# Nanobody substitutions against ribosomal protein uL24

The target is large ribosomal subunit protein uL24 from Bacteria candidate phyla.

Target sequence: MRIKTGDTVVVISGKDRGKKGKVTQVFPTEDRVVVDGVNKMVKHLRSTQRGQKGQRIEFHGPIHVSNVMVADPKSGKPTRVRFTEQGEGEDKKKIRVAIGSETELE

Starting nanobody, numbered sequentially along the chain: QWQLVESGGGLVQAGGSLRLSCTASGFSFAYHLLGWYRQTAGNEREWVAFIVNPSNIKYADSVKGRFTISRDNAKNTVYLQMNSLKPEDTAVYYCAAYDMITDDSSWGQGTPVTVSS

A model of the two together, with the target as the first chain:
Amino acid sequence: MRIKTGDTVVVISGKDRGKKGKVTQVFPTEDRVVVDGVNKMVKHLRSTQRGQKGQRIEFHGPIHVSNVMVADPKSGKPTRVRFTEQGEGEDKKKIRVAIGSETELE
Amino acid sequence: QWQLVESGGGLVQAGGSLRLSCTASGFSFAYHLLGWYRQTAGNEREWVAFIVNPSNIKYADSVKGRFTISRDNAKNTVYLQMNSLKPEDTAVYYCAAYDMITDDSSWGQGTPVTVSS
Repeated sequence: MRIKTGDTVVVISGKDRGKKGKVTQVFPTEDRVVVDGVNKMVKHLRSTQRGQKGQRIEFHGPIHVSNVMVADPKSGKPTRVRFTEQGEGEDKKKIRVAIGSETELE
Repeated sequence: QWQLVESGGGLVQAGGSLRLSCTASGFSFAYHLLGWYRQTAGNEREWVAFIVNPSNIKYADSVKGRFTISRDNAKNTVYLQMNSLKPEDTAVYYCAAYDMITDDSSWGQGTPVTVSS
């Protein structure tokens, strides 16, 4: 998955189109992410016992990665991401780069 | 083949502590809201605690300040730390997993907790 927790992303489709927010959680096997301020949902916890009040949980639901793009750290605009490699042997790792600015992403 | 399995229940004296665990097999907790319910004889299940993430947790008023819910997604496990237990906490405790994508709920078999005076 090209998107990681901590990335700033822009919503490019759907009801939250145009919103920008930080990725708080990723679900790689589902191709979904949670973005702060995006896709607000409510789960109601009902009580059937006398005297116990029902409660609501507000949270940001996961959205499909096709609905977002990484925000270029330099321009703030939506950008594509490519990989490059750093290190040697078993320390070799992929580093993400914003294509527009060629800025490394963490 | 998937299931939720609770553990950690038992008999404890009032004022004591227990830690409940619930582990999923056959599926991942990664995108679930997780919670604990309890049920006393003759009553319907009541919610006790729910966790979305460490910054989004809810407790029933009757357990607030005494119980702590946490989750470890890497271990597919949700915990309920129960301190300062009272006789009225005696119940069968169930873990629940709510799938945020499908809106489906899953329940464990339950683990009995008895708090004696």

All structures and binding outcomes here are computed predictions, not measurements.

## The CDR loops and the target's strands

Candidate 1 changes asparagine 56 to aspartate and methionine 100 to tyrosine in the starting nanobody, the first template, and produces looser predicted binding. In the template, Asn56 in CDR2 hydrogen-bonds to the backbone of target Glu58, and Met100 in CDR3 rests on target Phe59 and Pro62. The variant cannot be placed reliably, so its contacts offer no explanation. Neither substitution is kept.

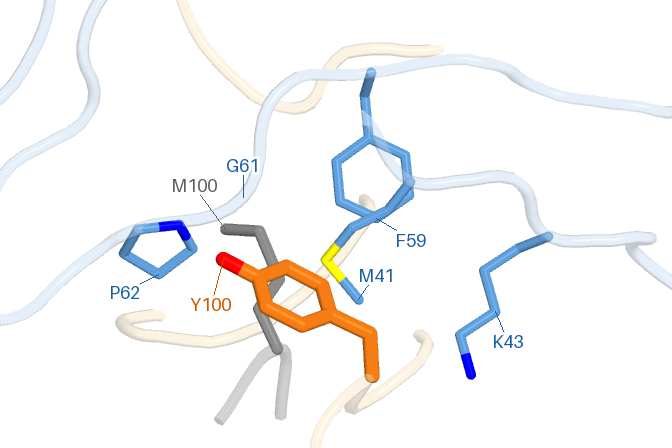
Methionine 100 (old side chain, gray) to tyrosine (new, orange), with target Met41, Lys43, Phe59 and Pro62 in blue. Each close-up shows one of several predicted models, with close polar atoms joined by dashes; only those that persist from model to model count as bonds in the text.

Candidate 2 changes tyrosine 98 to methionine in CDR3, and the predicted consequence is strengthened binding. Both side chains lie against target Lys43, so the contacts do not explain the gain. Flexible methionine may simply fit this version of the loop more easily. This becomes the template.

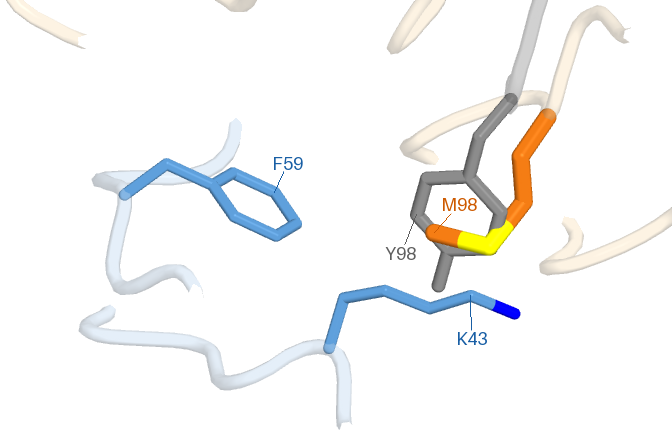
Tyrosine 98 to methionine, with target Lys43 and Phe59.

Candidate 3 changes tyrosine 31 to leucine and leucine 33 to isoleucine in CDR1, which is modelled to improve binding. Leu31 keeps tyrosine's contacts with target Phe27 and Glu30 and adds Pro62. Ile33 adds target Ile57 to Lys43 and Phe59. Target Lys43 also gains a backbone hydrogen bond from binder Thr102 and a salt bridge with binder Asp103, while binder Glu46 loses hydrogen bonds to target Ser47 and Thr48. Broader hydrophobic contact probably helps, and both substitutions carry forward.

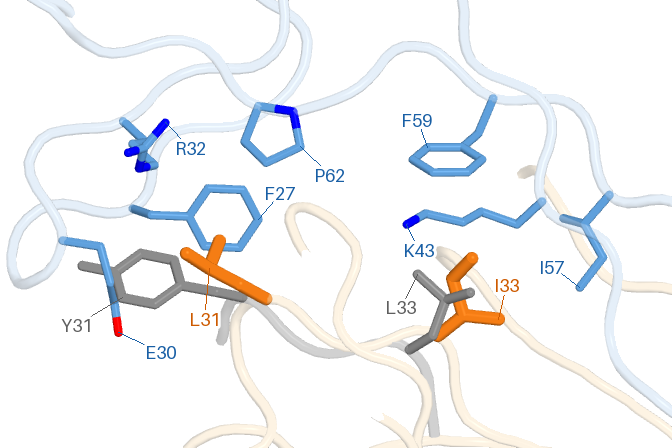
Tyrosine 31 to leucine and leucine 33 to isoleucine, with target Phe27, Ile57, Phe59 and Pro62.

Candidate 4, with serine 28 to tyrosine and methionine 98 to asparagine, underperforms the template in predicted binding. Either residue at 28 only grazes target Glu30. Asn98 trades methionine's packing against target Lys43 and Leu45 for a hydrogen bond to Lys43. Binder Ile101 also leaves target Pro62, and binder Thr102 loses its backbone bond. The new polar contact may not repay these losses.

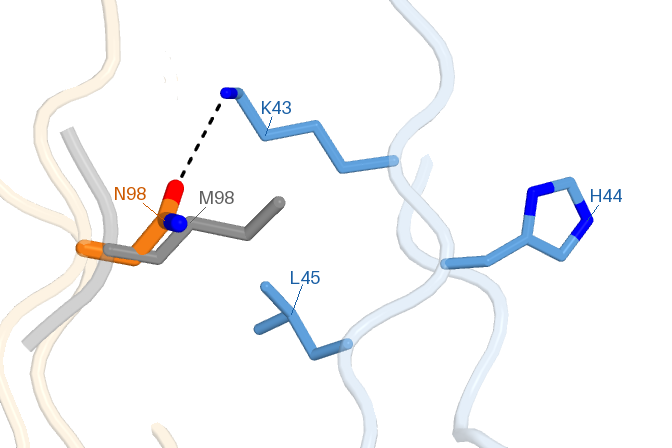
Methionine 98 to asparagine, with target Lys43, His44 and Leu45.

Candidate 5 changes methionine 100 to tyrosine alone and produces far looser predicted binding than the template. Tyr100 still meets target Phe59 and Pro62 and adds a backbone hydrogen bond to Lys43. However, binder Ile33 and Phe50 both lose target Ile57, and binder Ile101 loses target Arg32. The rigid ring seems to be accommodated at the expense of packing elsewhere, so Met100 stays.

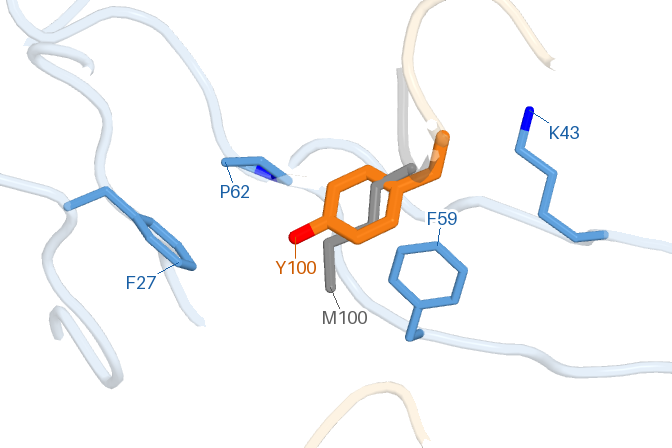
Methionine 100 to tyrosine, with target Phe27, Lys43, Phe59 and Pro62.

## CDR2 near target Gln25 and Ile57

Candidate 6 changes asparagine 53 to threonine, and the computed consequence is weakened binding. Both residues only brush target Gln25, and the contacts leave the loss unexplained. The template keeps Asn53.

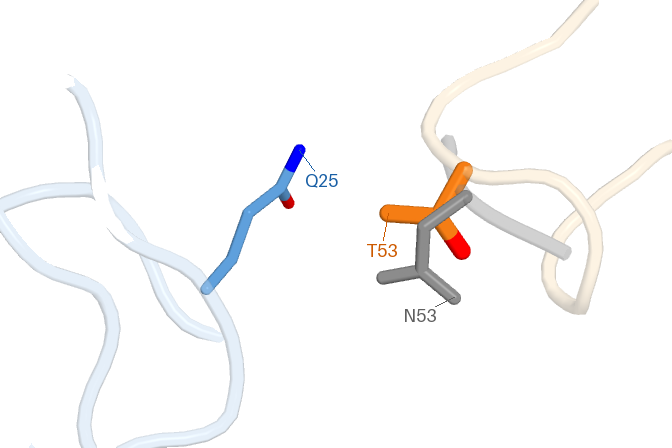
Asparagine 53 to threonine, with target Gln25.

Candidate 7 changes phenylalanine 50 to leucine and threonine 102 to alanine, which is expected to reduce binding. Leu50 keeps the ring's contact with target Ile57 and adds Leu45. Ala102 preserves the hydrogen bond to target Lys43, which needs only its backbone. Yet that lysine loses its packing with binder Met98 and its salt bridge with binder Asp103. These indirect losses may matter, but neither substitution can be singled out. Both are dropped.

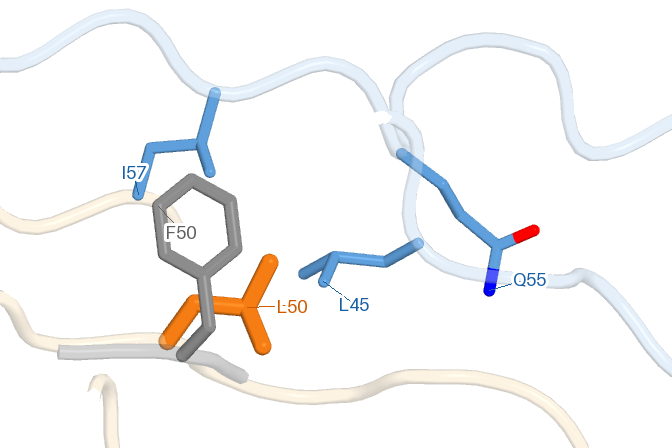
Phenylalanine 50 to leucine, with target Leu45, Gln55 and Ile57.

## Around target Phe27, Arg32 and Pro62

Candidate 8, with isoleucine 101 to leucine and aspartate 103 to proline in CDR3, outperforms the template in predicted binding. Leu101 covers target Arg32 and Pro62 just as isoleucine does. Pro103 gives up the salt bridge and scarcely reaches target Lys43, which also loses contact with binder Met98. The contacts do not account for the gain, though proline might steady the loop by restricting its backbone. Both substitutions enter the template.

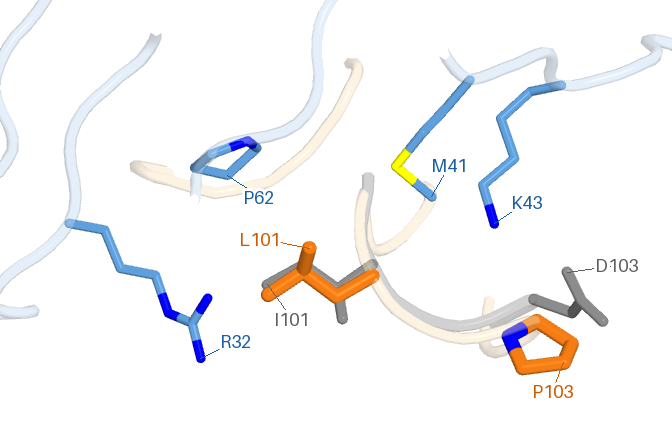
Isoleucine 101 to leucine and aspartate 103 to proline, with target Arg32, Met41, Lys43 and Pro62.

Candidate 9 returns leucine 31 to tyrosine and produces much looser modelled binding. Tyr31 keeps target Glu30 and Pro62 and gains a hydrogen bond to Arg32, but leaves Phe27. Binder Leu101 loses its own contact with that arginine. The longer, polar-tipped ring may disturb a patch that compact leucine fits well, and Leu31 stays.

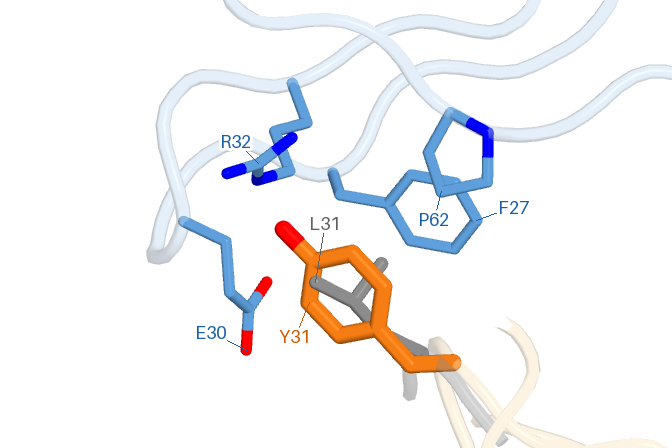
Leucine 31 to tyrosine, with target Phe27, Glu30, Arg32 and Pro62.

Candidate 10 changes alanine 30 to tryptophan in CDR1, with weakened binding as the predicted consequence. Alanine already sits against target Phe27, and the much larger indole finds no further partner. Its bulk apparently brings a cost with no return, so Ala30 remains.

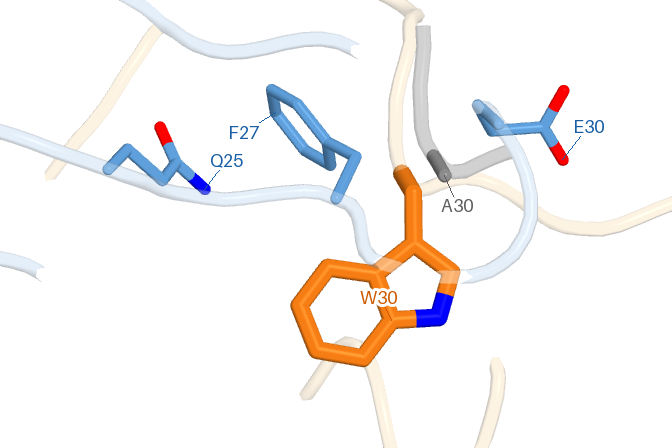
Alanine 30 to tryptophan, with target Gln25, Phe27 and Glu30.

Candidate 11 changes asparagine 53 to tyrosine and methionine 100 to glutamate, which is computed to reduce binding sharply. Where asparagine hardly reaches the target, Tyr53 spreads across its Gln25, Phe27, Val34 and Phe59. Glu100, however, loses target Phe59 and only skims Met41, Lys43 and Pro62. Binder Leu101 comes away from target Arg32 and Pro62, and binder Ile33 from target Ile57. A charge on this hydrophobic patch is a plausible cause, although the pair does not isolate it. Neither is kept.

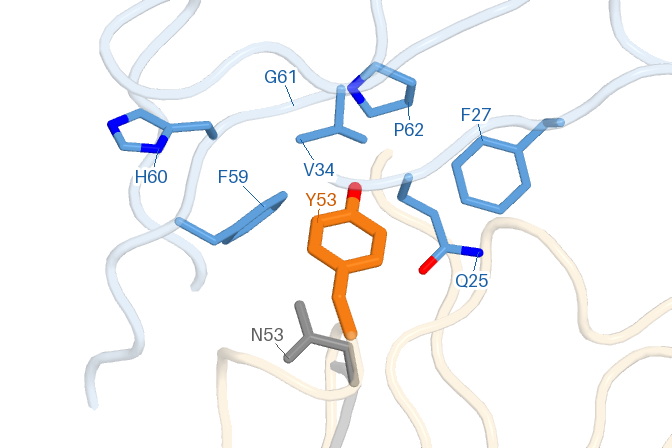
Asparagine 53 to tyrosine, with target Gln25, Phe27, Val34 and Phe59.

## CDR3 beside target Leu45 and Arg46

Candidate 12, with methionine 98 to tyrosine and aspartate 99 to glutamine, is predicted to outperform the template. Tyr98 keeps methionine's contact with target Leu45, lies against Arg46 and hydrogen-bonds to that arginine's backbone. Position 99 bonds to target Lys43 through its backbone either way.

Other contacts shift too. Binder Tyr37, Arg45 and Phe50 gain target Ser47, Gln52 and Gln55 respectively, while binder Ile33 loses target Lys43 and Ile57, and binder Glu46 loses target Gln49. Since candidate 2 favors methionine, any benefit from tyrosine probably depends on Gln99 or the intervening substitutions. Both changes carry forward.

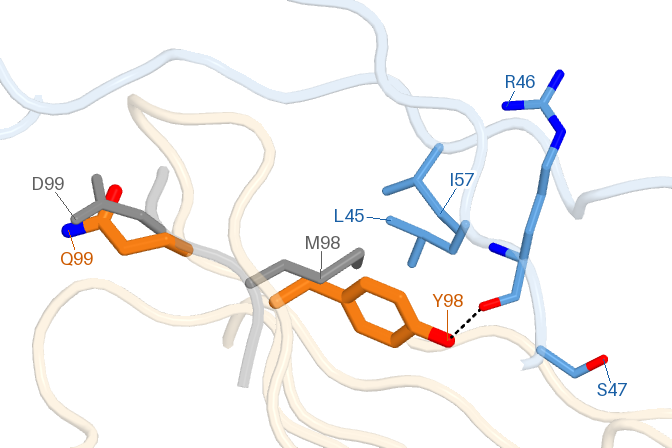
Methionine 98 to tyrosine and aspartate 99 to glutamine, with target Leu45, Arg46, Ser47 and Ile57.

## CDR1 facing target Phe27 and Glu30

Candidate 13 changes phenylalanine 29 to isoleucine and leucine 31 to tyrosine, producing looser predicted binding than the new template. Neither residue at 29 makes lasting contact with the target. Tyr31 again hydrogen-bonds to target Arg32, this time keeping Phe27 and Glu30 but losing Pro62. This agrees with candidate 9, though an effect of Ile29 on loop shape cannot be excluded. Both are discarded.

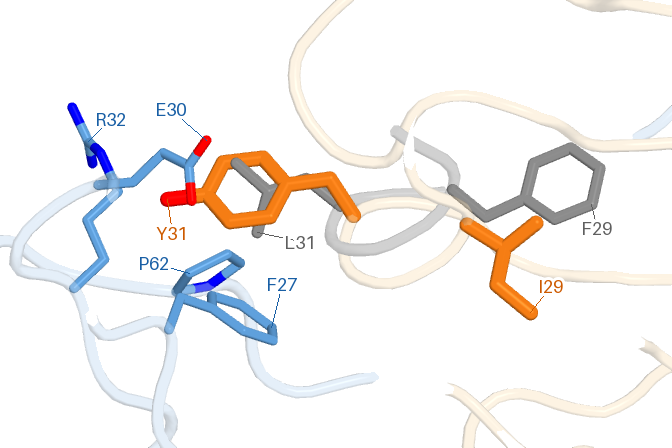
Leucine 31 to tyrosine and phenylalanine 29 to isoleucine, with target Phe27, Glu30, Arg32 and Pro62.

Candidate 14 changes alanine 30 to threonine and leucine 31 to proline, and the modelled consequence is weakened binding. Thr30 exchanges alanine's packing against target Phe27 for glancing contact with Phe27 and Glu30. Pro31 holds target Phe27 and Pro62 but loses Glu30. A branched side chain next to a constrained backbone may seat CDR1 less closely. The template is unchanged.

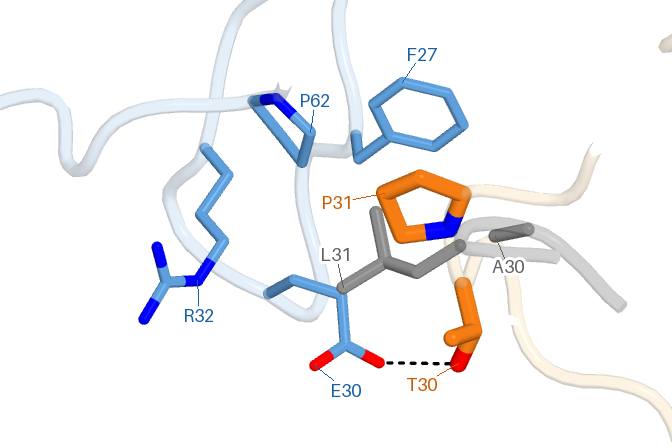
Leucine 31 to proline and alanine 30 to threonine, with target Phe27, Glu30, Arg32 and Pro62.

## Target Leu45 and the strand from Gln55 to Phe59

Candidate 15 changes phenylalanine 50 to glycine and valine 52 to aspartate in CDR2, which is predicted to reduce binding greatly. Gly50 loses the ring's contacts with target Leu45, Gln55 and Ile57, and Asp52 hardly meets valine's partner, target Phe59. Binder Lys58 also lets go of target Gln55, Arg56 and Ile57, although binder Ile33 regains target Lys43. Removing hydrophobic cover while adding a charge probably loosens CDR2 from this strand. Neither change is retained.

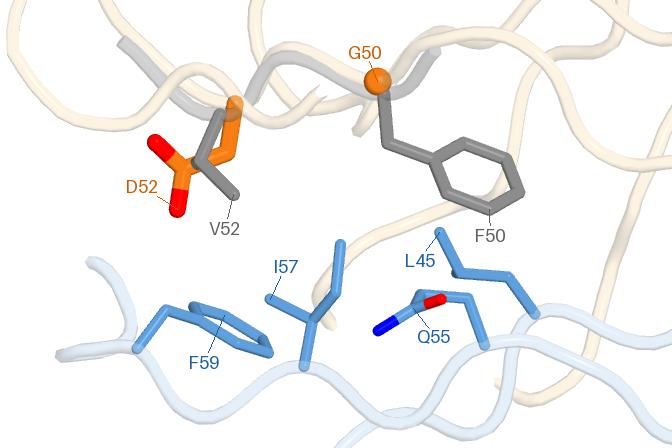
Phenylalanine 50 to glycine and valine 52 to aspartate, with target Leu45, Gln55, Ile57 and Phe59.

Candidate 16, tyrosine 98 to glycine, underperforms the template in computed binding. Contact with target Leu45 and Arg46 disappears, and the surrounding gains and losses of candidate 12 reverse even though Gln99 remains. This suggests that the tyrosine side chain supports the arrangement bringing the framework against the target's loop. Tyr98 stays.

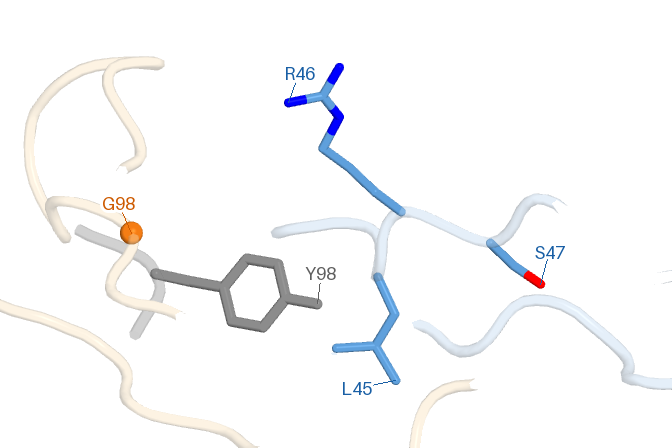
Tyrosine 98 to glycine, with target Leu45, Arg46 and Ser47.

Candidate 17 changes phenylalanine 50 to tyrosine and lysine 58 to phenylalanine, producing looser predicted binding. Tyr50 keeps target Leu45 and Gln55 but loses Ile57. Phe58 still lies against target Ile57 but cannot make lysine's hydrogen bonds to Gln55 and the Arg56 backbone. Either loss could contribute, and both substitutions are dropped.

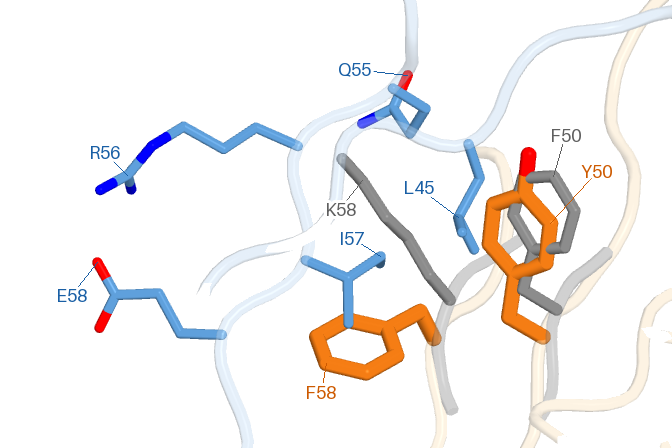
Phenylalanine 50 to tyrosine and lysine 58 to phenylalanine, with target Leu45, Gln55, Arg56 and Ile57.

## The whole interface

Candidate 12 is the best design overall, with a confidently modelled interface and far better predicted binding than the start. It differs from the start by Leu31, Ile33, Gln99, Leu101 and Pro103, with position 98 back at tyrosine.

Final sequence: QWQLVESGGGLVQAGGSLRLSCTASGFSFALHILGWYRQTAGNEREWVAFIVNPSNIKYADSVKGRFTISRDNAKNTVYLQMNSLKPEDTAVYYCAAYQMLTPDSSWGQGTPVTVSS

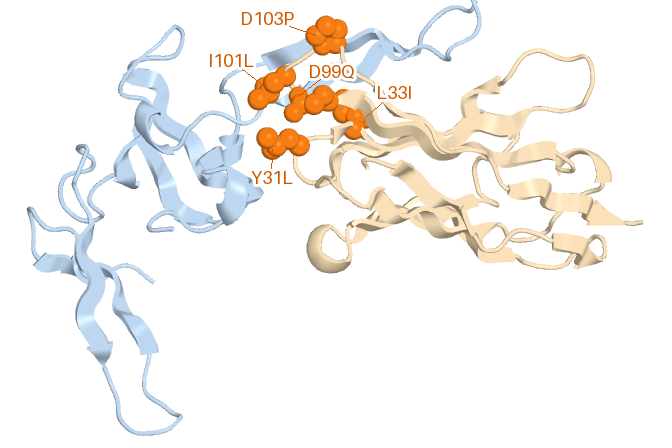
The final complex, with the target pale blue, the binder pale orange and side chains that differ from the start as orange spheres.

The predictions favor a binder that covers target Phe27, Phe59 and Pro62 with nonaromatic, hydrophobic side chains: small alanine at 30, leucine at 31 and flexible methionine at 100, supported by Ile33, Val52 and Leu101. Along target residues 55 to 58, they favor keeping the binder's Phe50 ring with the hydrogen-bonding Asn56 and Lys58, though these are only tested in paired substitutions.

In the final CDR3, the predictions favor tyrosine at 98, where it reaches target Leu45 and Arg46 and appears to help framework Tyr37 and Arg45 meet the target's loop. Binder positions 99 and 102 hold target Lys43 through their backbones, and a salt bridge from 103 is dispensable.

The predictions most clearly disfavor tyrosine at binder positions 31 and 100, and also tryptophan at 30, threonine at 53 and glycine at 98. Pairs that put an acidic residue at 52 or 100, facing target Phe59, fare very poorly too. Here, an added hydrogen bond seldom seems to compensate for disturbing the packing around target Phe27, Phe59 and Pro62.